The target was a VOC family protein from Gammaproteobacteria, of which the sequence used may be a single domain. Its site ran from a helix, through loops and a short helical turn, to a strand, and offered a mixture of hydrophobic side chains, polar groups and exposed backbone.

The target sequence: MANWQQNEQLADITADLPRFSDALQRFTARLGLEIAGLDADHISLRCHQNTTAERWRRGLEQCGTLLSENMINGRPICLFKLAEPVCVAHWRFHIVELPWPGEKRYPHEGWEHIEIVLPGDPATLNARALALLADDGLSQPGIVVKTSSPKGEHERLPNPTLAVTDGSVTVKFHPWSIEQIVASEQADT

The starting design, a 65-residue minibinder: QTLEEKEKEVFKELEEMKTEEAKAIIEAYKIKKKRHSSEEKRQKLLESFAKLMARNLGIKDLLLQ

Here is the predicted structure of the unmutated complex.
Amino acid sequence: MANWQQNEQLADITADLPRFSDALQRFTARLGLEIAGLDADHISLRCHQNTTAERWRRGLEQCGTLLSENMINGRPICLFKLAEPVCVAHWRFHIVELPWPGEKRYPHEGWEHIEIVLPGDPATLNARALALLADDGLSQPGIVVKTSSPKGEHERLPNPTLAVTDGSVTVKFHPWSIEQIVASEQADT
Amino acid sequence: QTLEEKEKEVFKELEEMKTEEAKAIIEAYKIKKKRHSSEEKRQKLLESFAKLMARNLGIKDLLLQ
Repeated sequence: MANWQQNEQLADITADLPRFSDALQRFTARLGLEIAGLDADHISLRCHQNTTAERWRRGLEQCGTLLSENMINGRPICLFKLAEPVCVAHWRFHIVELPWPGEKRYPHEGWEHIEIVLPGDPATLNARALALLADDGLSQPGIVVKTSSPKGEHERLPNPTLAVTDGSVTVKFHPWSIEQIVASEQADT
Repeated sequence: QTLEEKEKEVFKELEEMKTEEAKAIIEAYKIKKKRHSSEEKRQKLLESFAKLMARNLGIKDLLLQ
């Protein structure tokens, strides 16, 4: 299985990783978020054109396995498991999320967010995540906090999400890993 | 105006929203408040949350001068 960092169709995201890693670590430091003890399970890309998403898909398929492809708001979102991980800080991401572009325009094409797992009661996830940030980190200009609480037809495993962003990079918090969500949905058959 | 009165004013609109984001912000504030026994630290905490709510929810920052 080829290393994603040597794939010509992925040359731009390979070149982008140092920027994302530095920006993310500066962002988490500004938030007062101690990341060394935190576990994260996947990393996500953003692009502006369907043709960019299609090219990245072709490259990722050569370097790993397509785990899923779902339509969300009329756009595909793909998950890939890579043979070689994407390394950021102490994290080694084997799972990459590739969403096709939607209506929201992100300022940068490339790596955009990571997803941190905070095990515990889903009902308290958002508050627990906010409470991990420094008091003055919440008041800094340019910081945006968003919550989501997706409601599926099968609410067996509630999965609230809190996202914190500076407009360039985003950290998301979830109570379950992506593997736990998939396993729970399969057990519900 | 006491800190408790300021606190009630700041969070009044948020408590009426009843959204998941509003609930999360209120509960995070309660968690952090328990860690601060001094009025000075609690005042700074309230100021930080008022700014957060203004920037993210459009709620007027009642602690601005």

Every structure and outcome here was predicted by computation, and none was measured in an assay. The binder met the site with its second and third helices and the loop between them. Each variant was made from the best design so far, the incumbent, and compared with it.

The first variant put phenylalanine in place of His36, a binder loop residue that hydrogen-bonded to target Asp135. Of the two designs, the incumbent was by far the better predicted binder. The variant could not be placed reliably on the target. Phenylalanine cannot donate a hydrogen bond, so it probably left the carboxylate short of a partner.

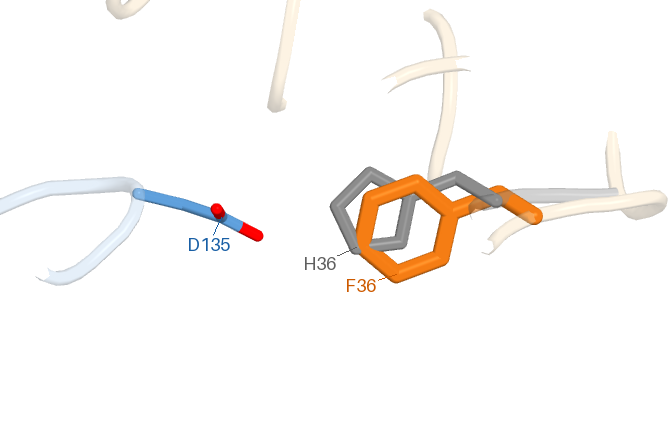
Phenylalanine (orange) in place of His36 (gray), with target Asp135 (blue). The close-ups each come from a single predicted structure, whose polar contacts are dashed; some don't hold up in repeat predictions, and the text doesn't count them.

Next came glutamate in place of Ala28, isoleucine in place of Lys51 and lysine in place of Arg55. Ala28, in helix 2, lay against target Ala127 and Leu130. In helix 3, Lys51 touched target Ser139, while Arg55 hydrogen-bonded to the backbone of target Ser139 and Gln140 and rested on Pro141. Scoring these mutations suggested much poorer binding. No dependable complex emerged. A charge against the hydrophobic helix face was a plausible cause, though the three effects could not be separated.

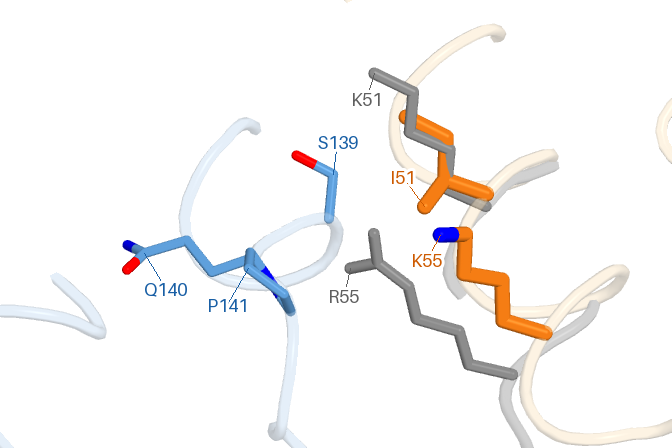
Lysine in place of Arg55 and isoleucine in place of Lys51, laid onto the earlier pose near target Ser139, Gln140 and Pro141.

Glycine in place of Ser48 altered a helix 3 residue that hydrogen-bonded to the backbone of target Asp135. Modelled in complex, this variant was seemingly a weaker binder. Gly48 only grazed target Leu138 and Ser139, and glycine's flexibility may also have loosened the helix.

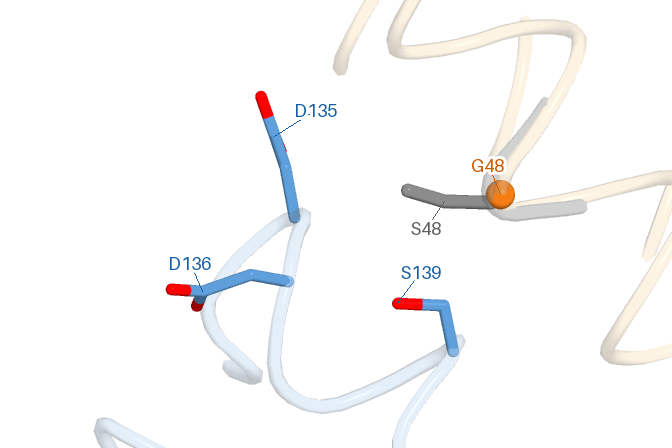
Glycine in place of Ser48, with target Asp135, Asp136 and Ser139.

Another variant combined serine in place of Ala24, valine in place of Leu52 and phenylalanine in place of Arg55. Ala24, in helix 2, had touched target Asn126; Leu52, in helix 3, had lain against target Leu138; and Arg55 had bonded to the target backbone. Prediction strongly favored the incumbent, and the variant's position remained uncertain. Valine may have been too short to reach the target leucine, but it was not tested alone.

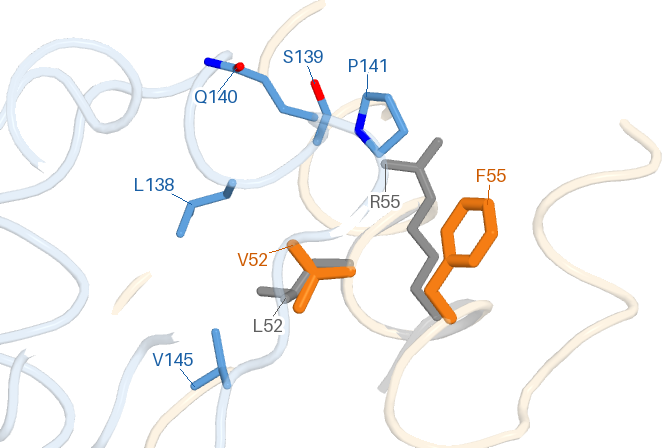
Phenylalanine in place of Arg55 and valine in place of Leu52, laid onto the earlier pose near target Leu138 to Pro141.

Arginine in place of Glu27, tryptophan in place of Phe49 and isoleucine in place of Arg55 followed. Glu27, in helix 2, had brushed target Ala127, and Phe49, in helix 3, had pressed on target Leu138. Scoring suggested poorer binding. Arg27 reached the backbone of target Ala123 and lay on Ala127, but Trp49 merely skimmed target Asp135, and Ile55 rested on target Ser139 without hydrogen bonding. Binder Ile31 lost its contact with target Ala127, and binder Ser48 lost its hydrogen bond. The losses apparently outweighed the gains.

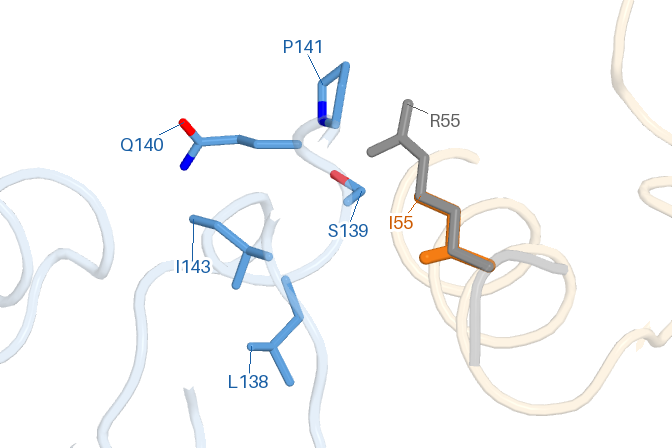
Isoleucine in place of Arg55, with target Leu138 to Pro141 and Ile143.

The next variant had glycine in place of Ala24, valine in place of Ala28 and leucine in place of Phe49, where the old side chains had met target Asn126, Leu130 and Leu138, respectively. As modelled, it was a far weaker binder, with no trustworthy placement. Glycine and valine both suit helices less well than alanine, and leucine fills less space than phenylalanine, so any of them could have contributed.

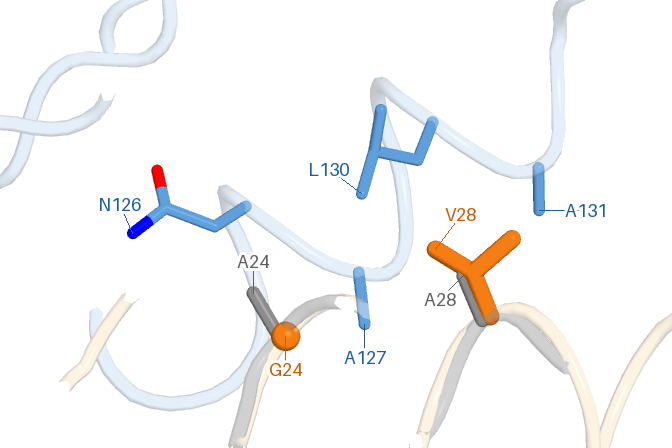
Valine in place of Ala28 and glycine in place of Ala24, laid onto the earlier pose near target Asn126, Ala127, Leu130 and Ala131.

Threonine in place of Ile31 was tried with glutamate in place of Ser48 and isoleucine in place of Lys51. Ile31, in helix 2, had covered target Ala127 and Ala131, while the other two had met target Asp135 and Ser139. Between variant and incumbent, the incumbent was predicted to bind much better. No convincing complex formed. Threonine offered less hydrophobic surface, and glutamate may have been repelled by the target's nearby aspartates.

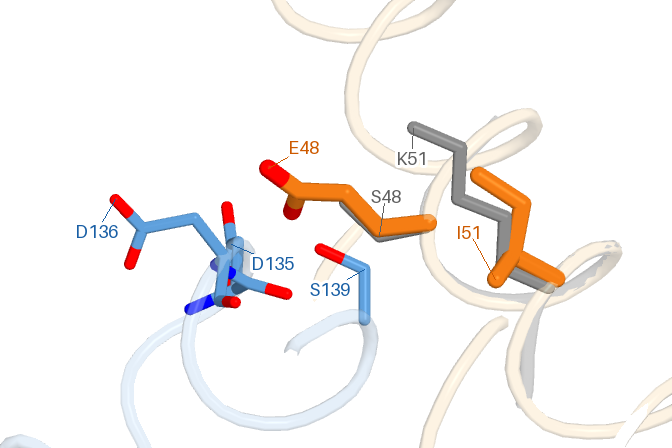
Glutamate in place of Ser48 and isoleucine in place of Lys51, laid onto the earlier pose near target Asp135, Asp136 and Ser139.

Arginine in place of Glu27 returned, now with serine in place of Ala28 and valine in place of Leu45. The first two positions faced the target helix, and Leu45, in helix 3, had leaned on target Asp135. Scoring pointed to much poorer binding, and the binder's placement was unresolved. A hydroxyl on a hydrophobic patch and a shortened side chain were both possible causes.

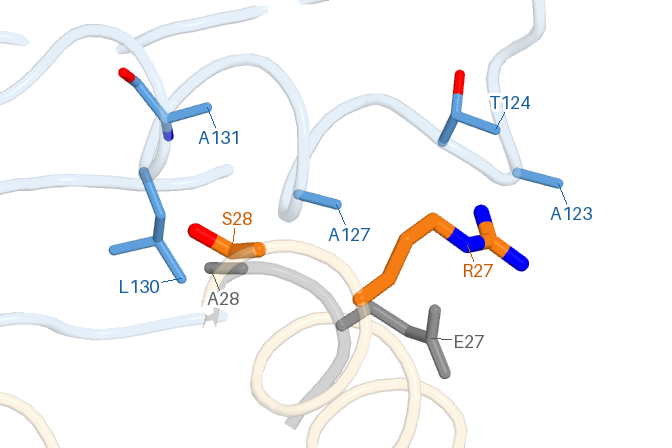
Serine in place of Ala28 and arginine in place of Glu27, with target Ala123, Ala127, Leu130 and Ala131.

Phenylalanine in place of Arg55, the residue bonded to target Ser139 and Gln140, was then tested alone. In the model it seemed to bind about as well as the incumbent, which stayed. The ring lay on target Ser139 and Pro141. Binder Asn56 gained a hydrogen bond to the backbone of target Ile143, while binder Ser48 lost its own. Arginine's bonds therefore looked replaceable, and the earlier triple mutant containing this phenylalanine probably suffered from its other mutations or their combination.

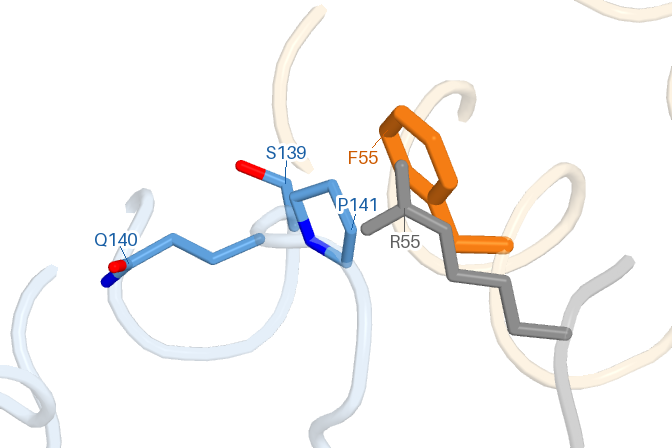
Phenylalanine in place of Arg55, with target Ser139, Gln140 and Pro141.

Leucine in place of Glu21 changed a helix 2 residue that lay against Thr147 in the target strand. The incumbent was the better predicted binder by a wide margin, and the variant had no reliable pose. The original contact did not explain so large an effect, although a strand edge may prefer a polar neighbor.

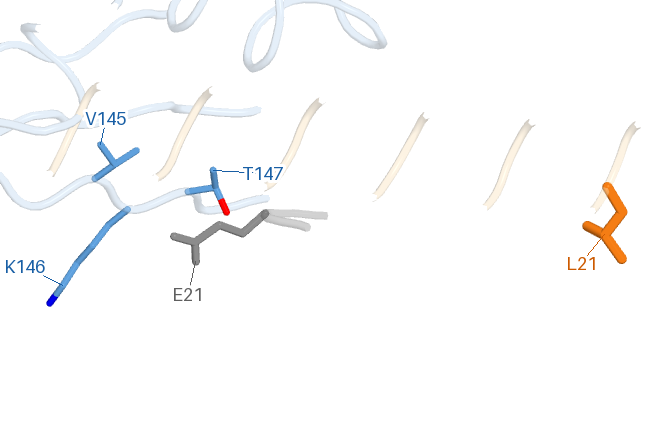
Leucine in place of Glu21, laid onto the earlier pose near target Val145, Lys146 and Thr147.

Arginine in place of Lys32 concerned a helix 2 residue that touched target Ala131, hydrogen-bonded to the backbone of Leu133 and formed a salt bridge with Asp135. Scoring suggested far poorer binding, with no well-defined complex. Since the charge was preserved, the broad guanidinium group may simply have fitted badly.

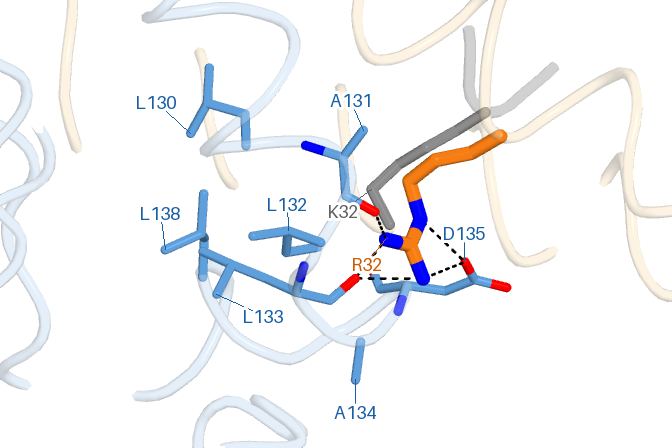
Arginine in place of Lys32, with target Leu130 to Asp135 and Leu138.

Serine in place of Ala24, tyrosine in place of Ile31 and arginine in place of Leu52 altered the contacts with target Asn126, the two helix alanines and Leu138, respectively. This variant appeared a much weaker binder when modelled, and could not be positioned with confidence. Crowding at position 31 or a charge beside the target leucine might have been responsible.

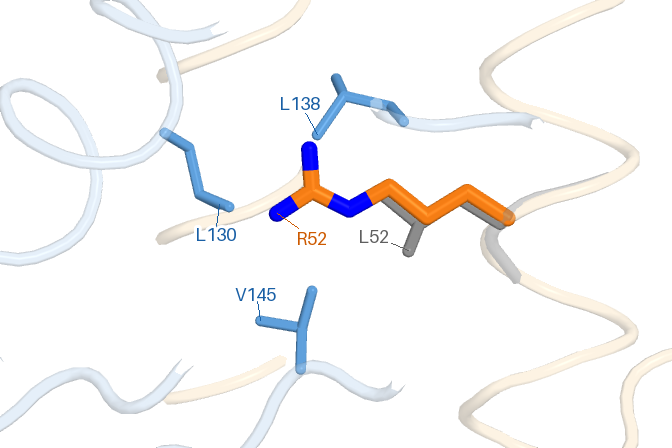
Arginine in place of Leu52, laid onto the earlier pose near target Leu130, Leu138 and Val145.

Lysine in place of Arg42 changed a helix 3 residue with no consistent target contact. Neither design was clearly the better predicted binder, so the incumbent remained. Lys42 also stayed clear of the target, as might be expected of a conservative exchange away from the interface, though binder Arg55 lost touch with target Pro141.

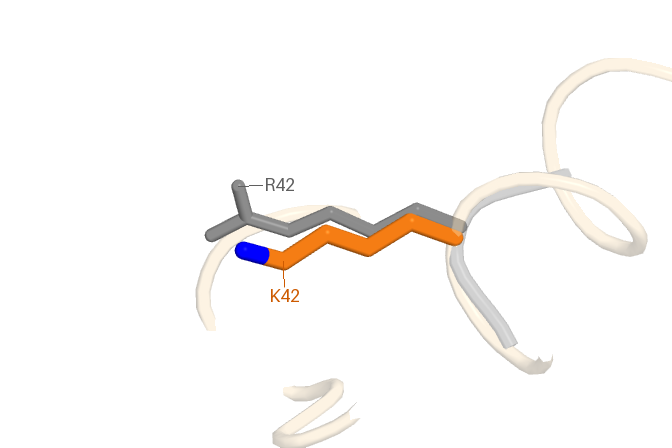
Lysine in place of Arg42, with the old binder laid onto the new pose and no target residue close enough to draw.

Histidine in place of Lys32 revisited the salt bridge to target Asp135. Scoring indicated poorer binding. His32 hydrogen-bonded to that aspartate and to the backbone of target Leu130 and Leu133, but the binder shifted. Binder Glu20, Glu27 and Arg35 gained contacts, whereas Glu21 left target Thr147, Ala24 left target Asn126, and Ser48 lost its hydrogen bond. The short, rigid ring seemed to make its bonds at the expense of the wider fit.

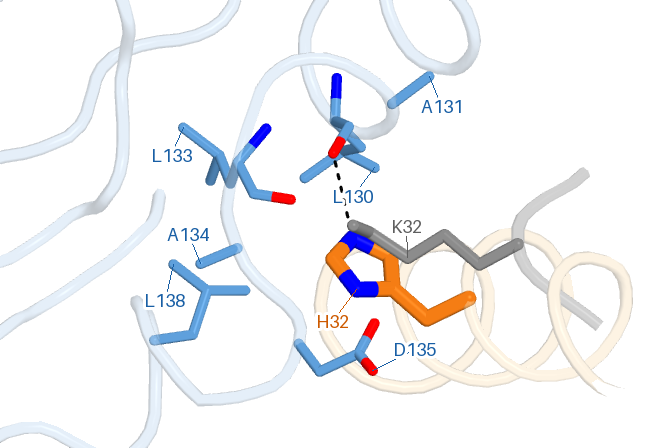
Histidine in place of Lys32, with target Leu130, Ala131, Leu133 to Asp135 and Leu138.

Asparagine in place of Arg55 shortened the side chain that reached target Ser139, Gln140 and Pro141. Modelled with the target, this variant was seemingly a far stronger binder, and it became the incumbent. Asn55 kept the backbone bond to Ser139 and the contact with Pro141. Binder Glu20 now met target Thr147, and binder Glu21 met target Val145 and Lys146, although binder Ser48 and Asn56 lost their bonds to the backbone of target Asp135 and Val145. A compact amide probably let the binder settle against the strand while retaining a hydrogen bond that phenylalanine and isoleucine could not make.

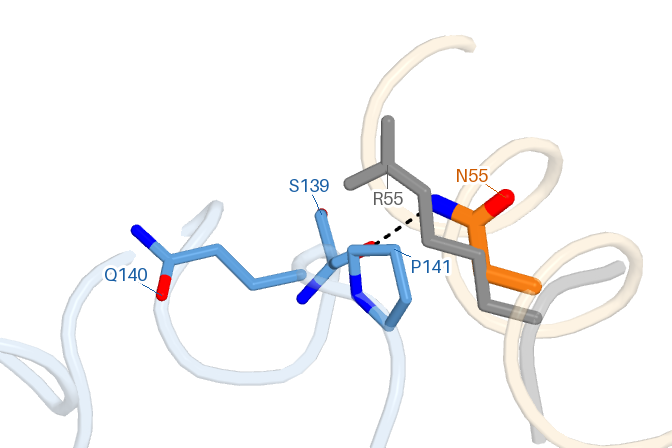
Asparagine in place of Arg55, with the old binder laid onto the new pose near target Ser139, Gln140 and Pro141.

On that background came valine in place of Ile25, a helix 2 residue in faint contact with target Leu130. Of the two, the incumbent was predicted to bind better. Val25 brushed target Leu130 and Leu138. Despite small gains elsewhere, binder Glu20 lost target Thr147, and binder Ser48 lost target Asp136 and Ser139. The missing methyl group may have helped set the helices in position.

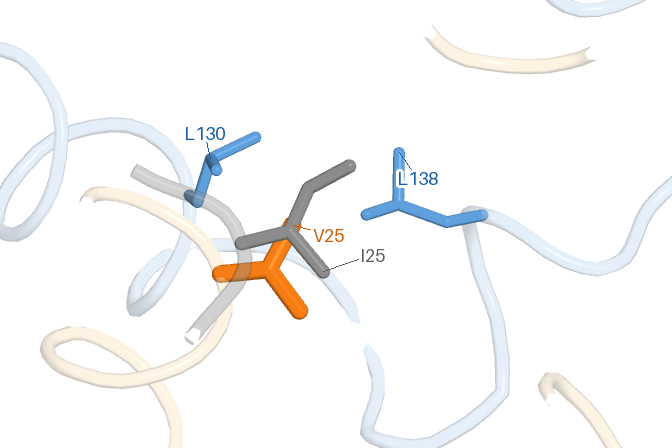
Valine in place of Ile25, with target Leu130 and Leu138.

Methionine in place of Lys32 was combined with tyrosine in place of Leu52 and asparagine in place of Leu63. Lys32 had held its salt bridge and backbone bond, Leu52 had touched target Leu138, and Leu63, in a loop, had made no lasting contact. Scoring suggested better binding, and the variant became the incumbent. Met32 lay on target Ala131 and Asp135 without those polar bonds, Tyr52 spanned target Leu138 and Ser139, and Asn63 stayed away from the target. No single mutation could take the credit, but the salt bridge appeared dispensable in this setting. Methionine, like lysine, is slender and flexible, which may have mattered more than charge.

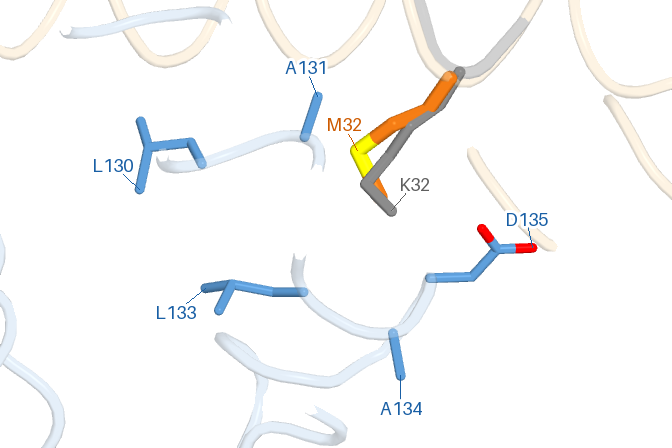
Methionine in place of Lys32, with target Leu130, Ala131 and Leu133 to Asp135.

This design, carrying Met32, Tyr52, Asn55 and Asn63, was the best overall. It had a confidently modelled interface and was predicted to bind far better than the starting design.

Its sequence: QTLEEKEKEVFKELEEMKTEEAKAIIEAYKIMKKRHSSEEKRQKLLESFAKYMANNLGIKDLNLQ

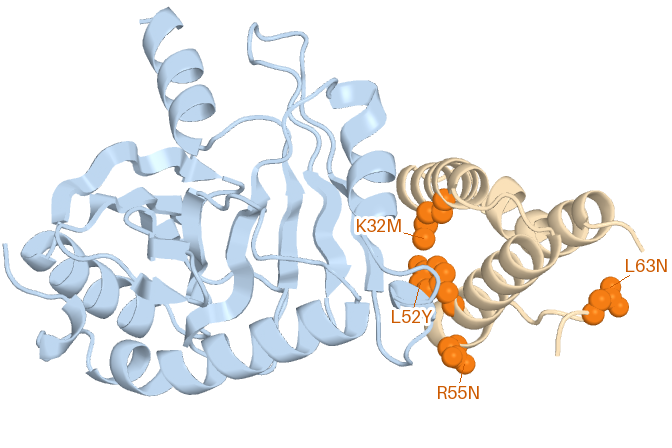
The final complex, with the target pale blue, the binder pale orange and the side chains that differ from the start as orange spheres.

Taken together, the predictions favored a binder that covered the target helix with Ala24, Ala28 and Ile31, and met target Leu138 with a large uncharged residue at position 52, although these positions were only changed in combinations. Around target Asp135, they favored a hydrogen-bonding histidine at position 36 and a slender, flexible side chain at 32. The clearest single gain came from a short amide at 55, bonded to the backbone of target Ser139. In the final model, binder Asn56 bonded to the neighboring target backbone, and binder Glu20 and Glu21 met the strand at target Thr147. The mutations to avoid, on these predictions, were phenylalanine at 36, leucine at 21, arginine or histidine at 32, glycine at 48 and valine at 25.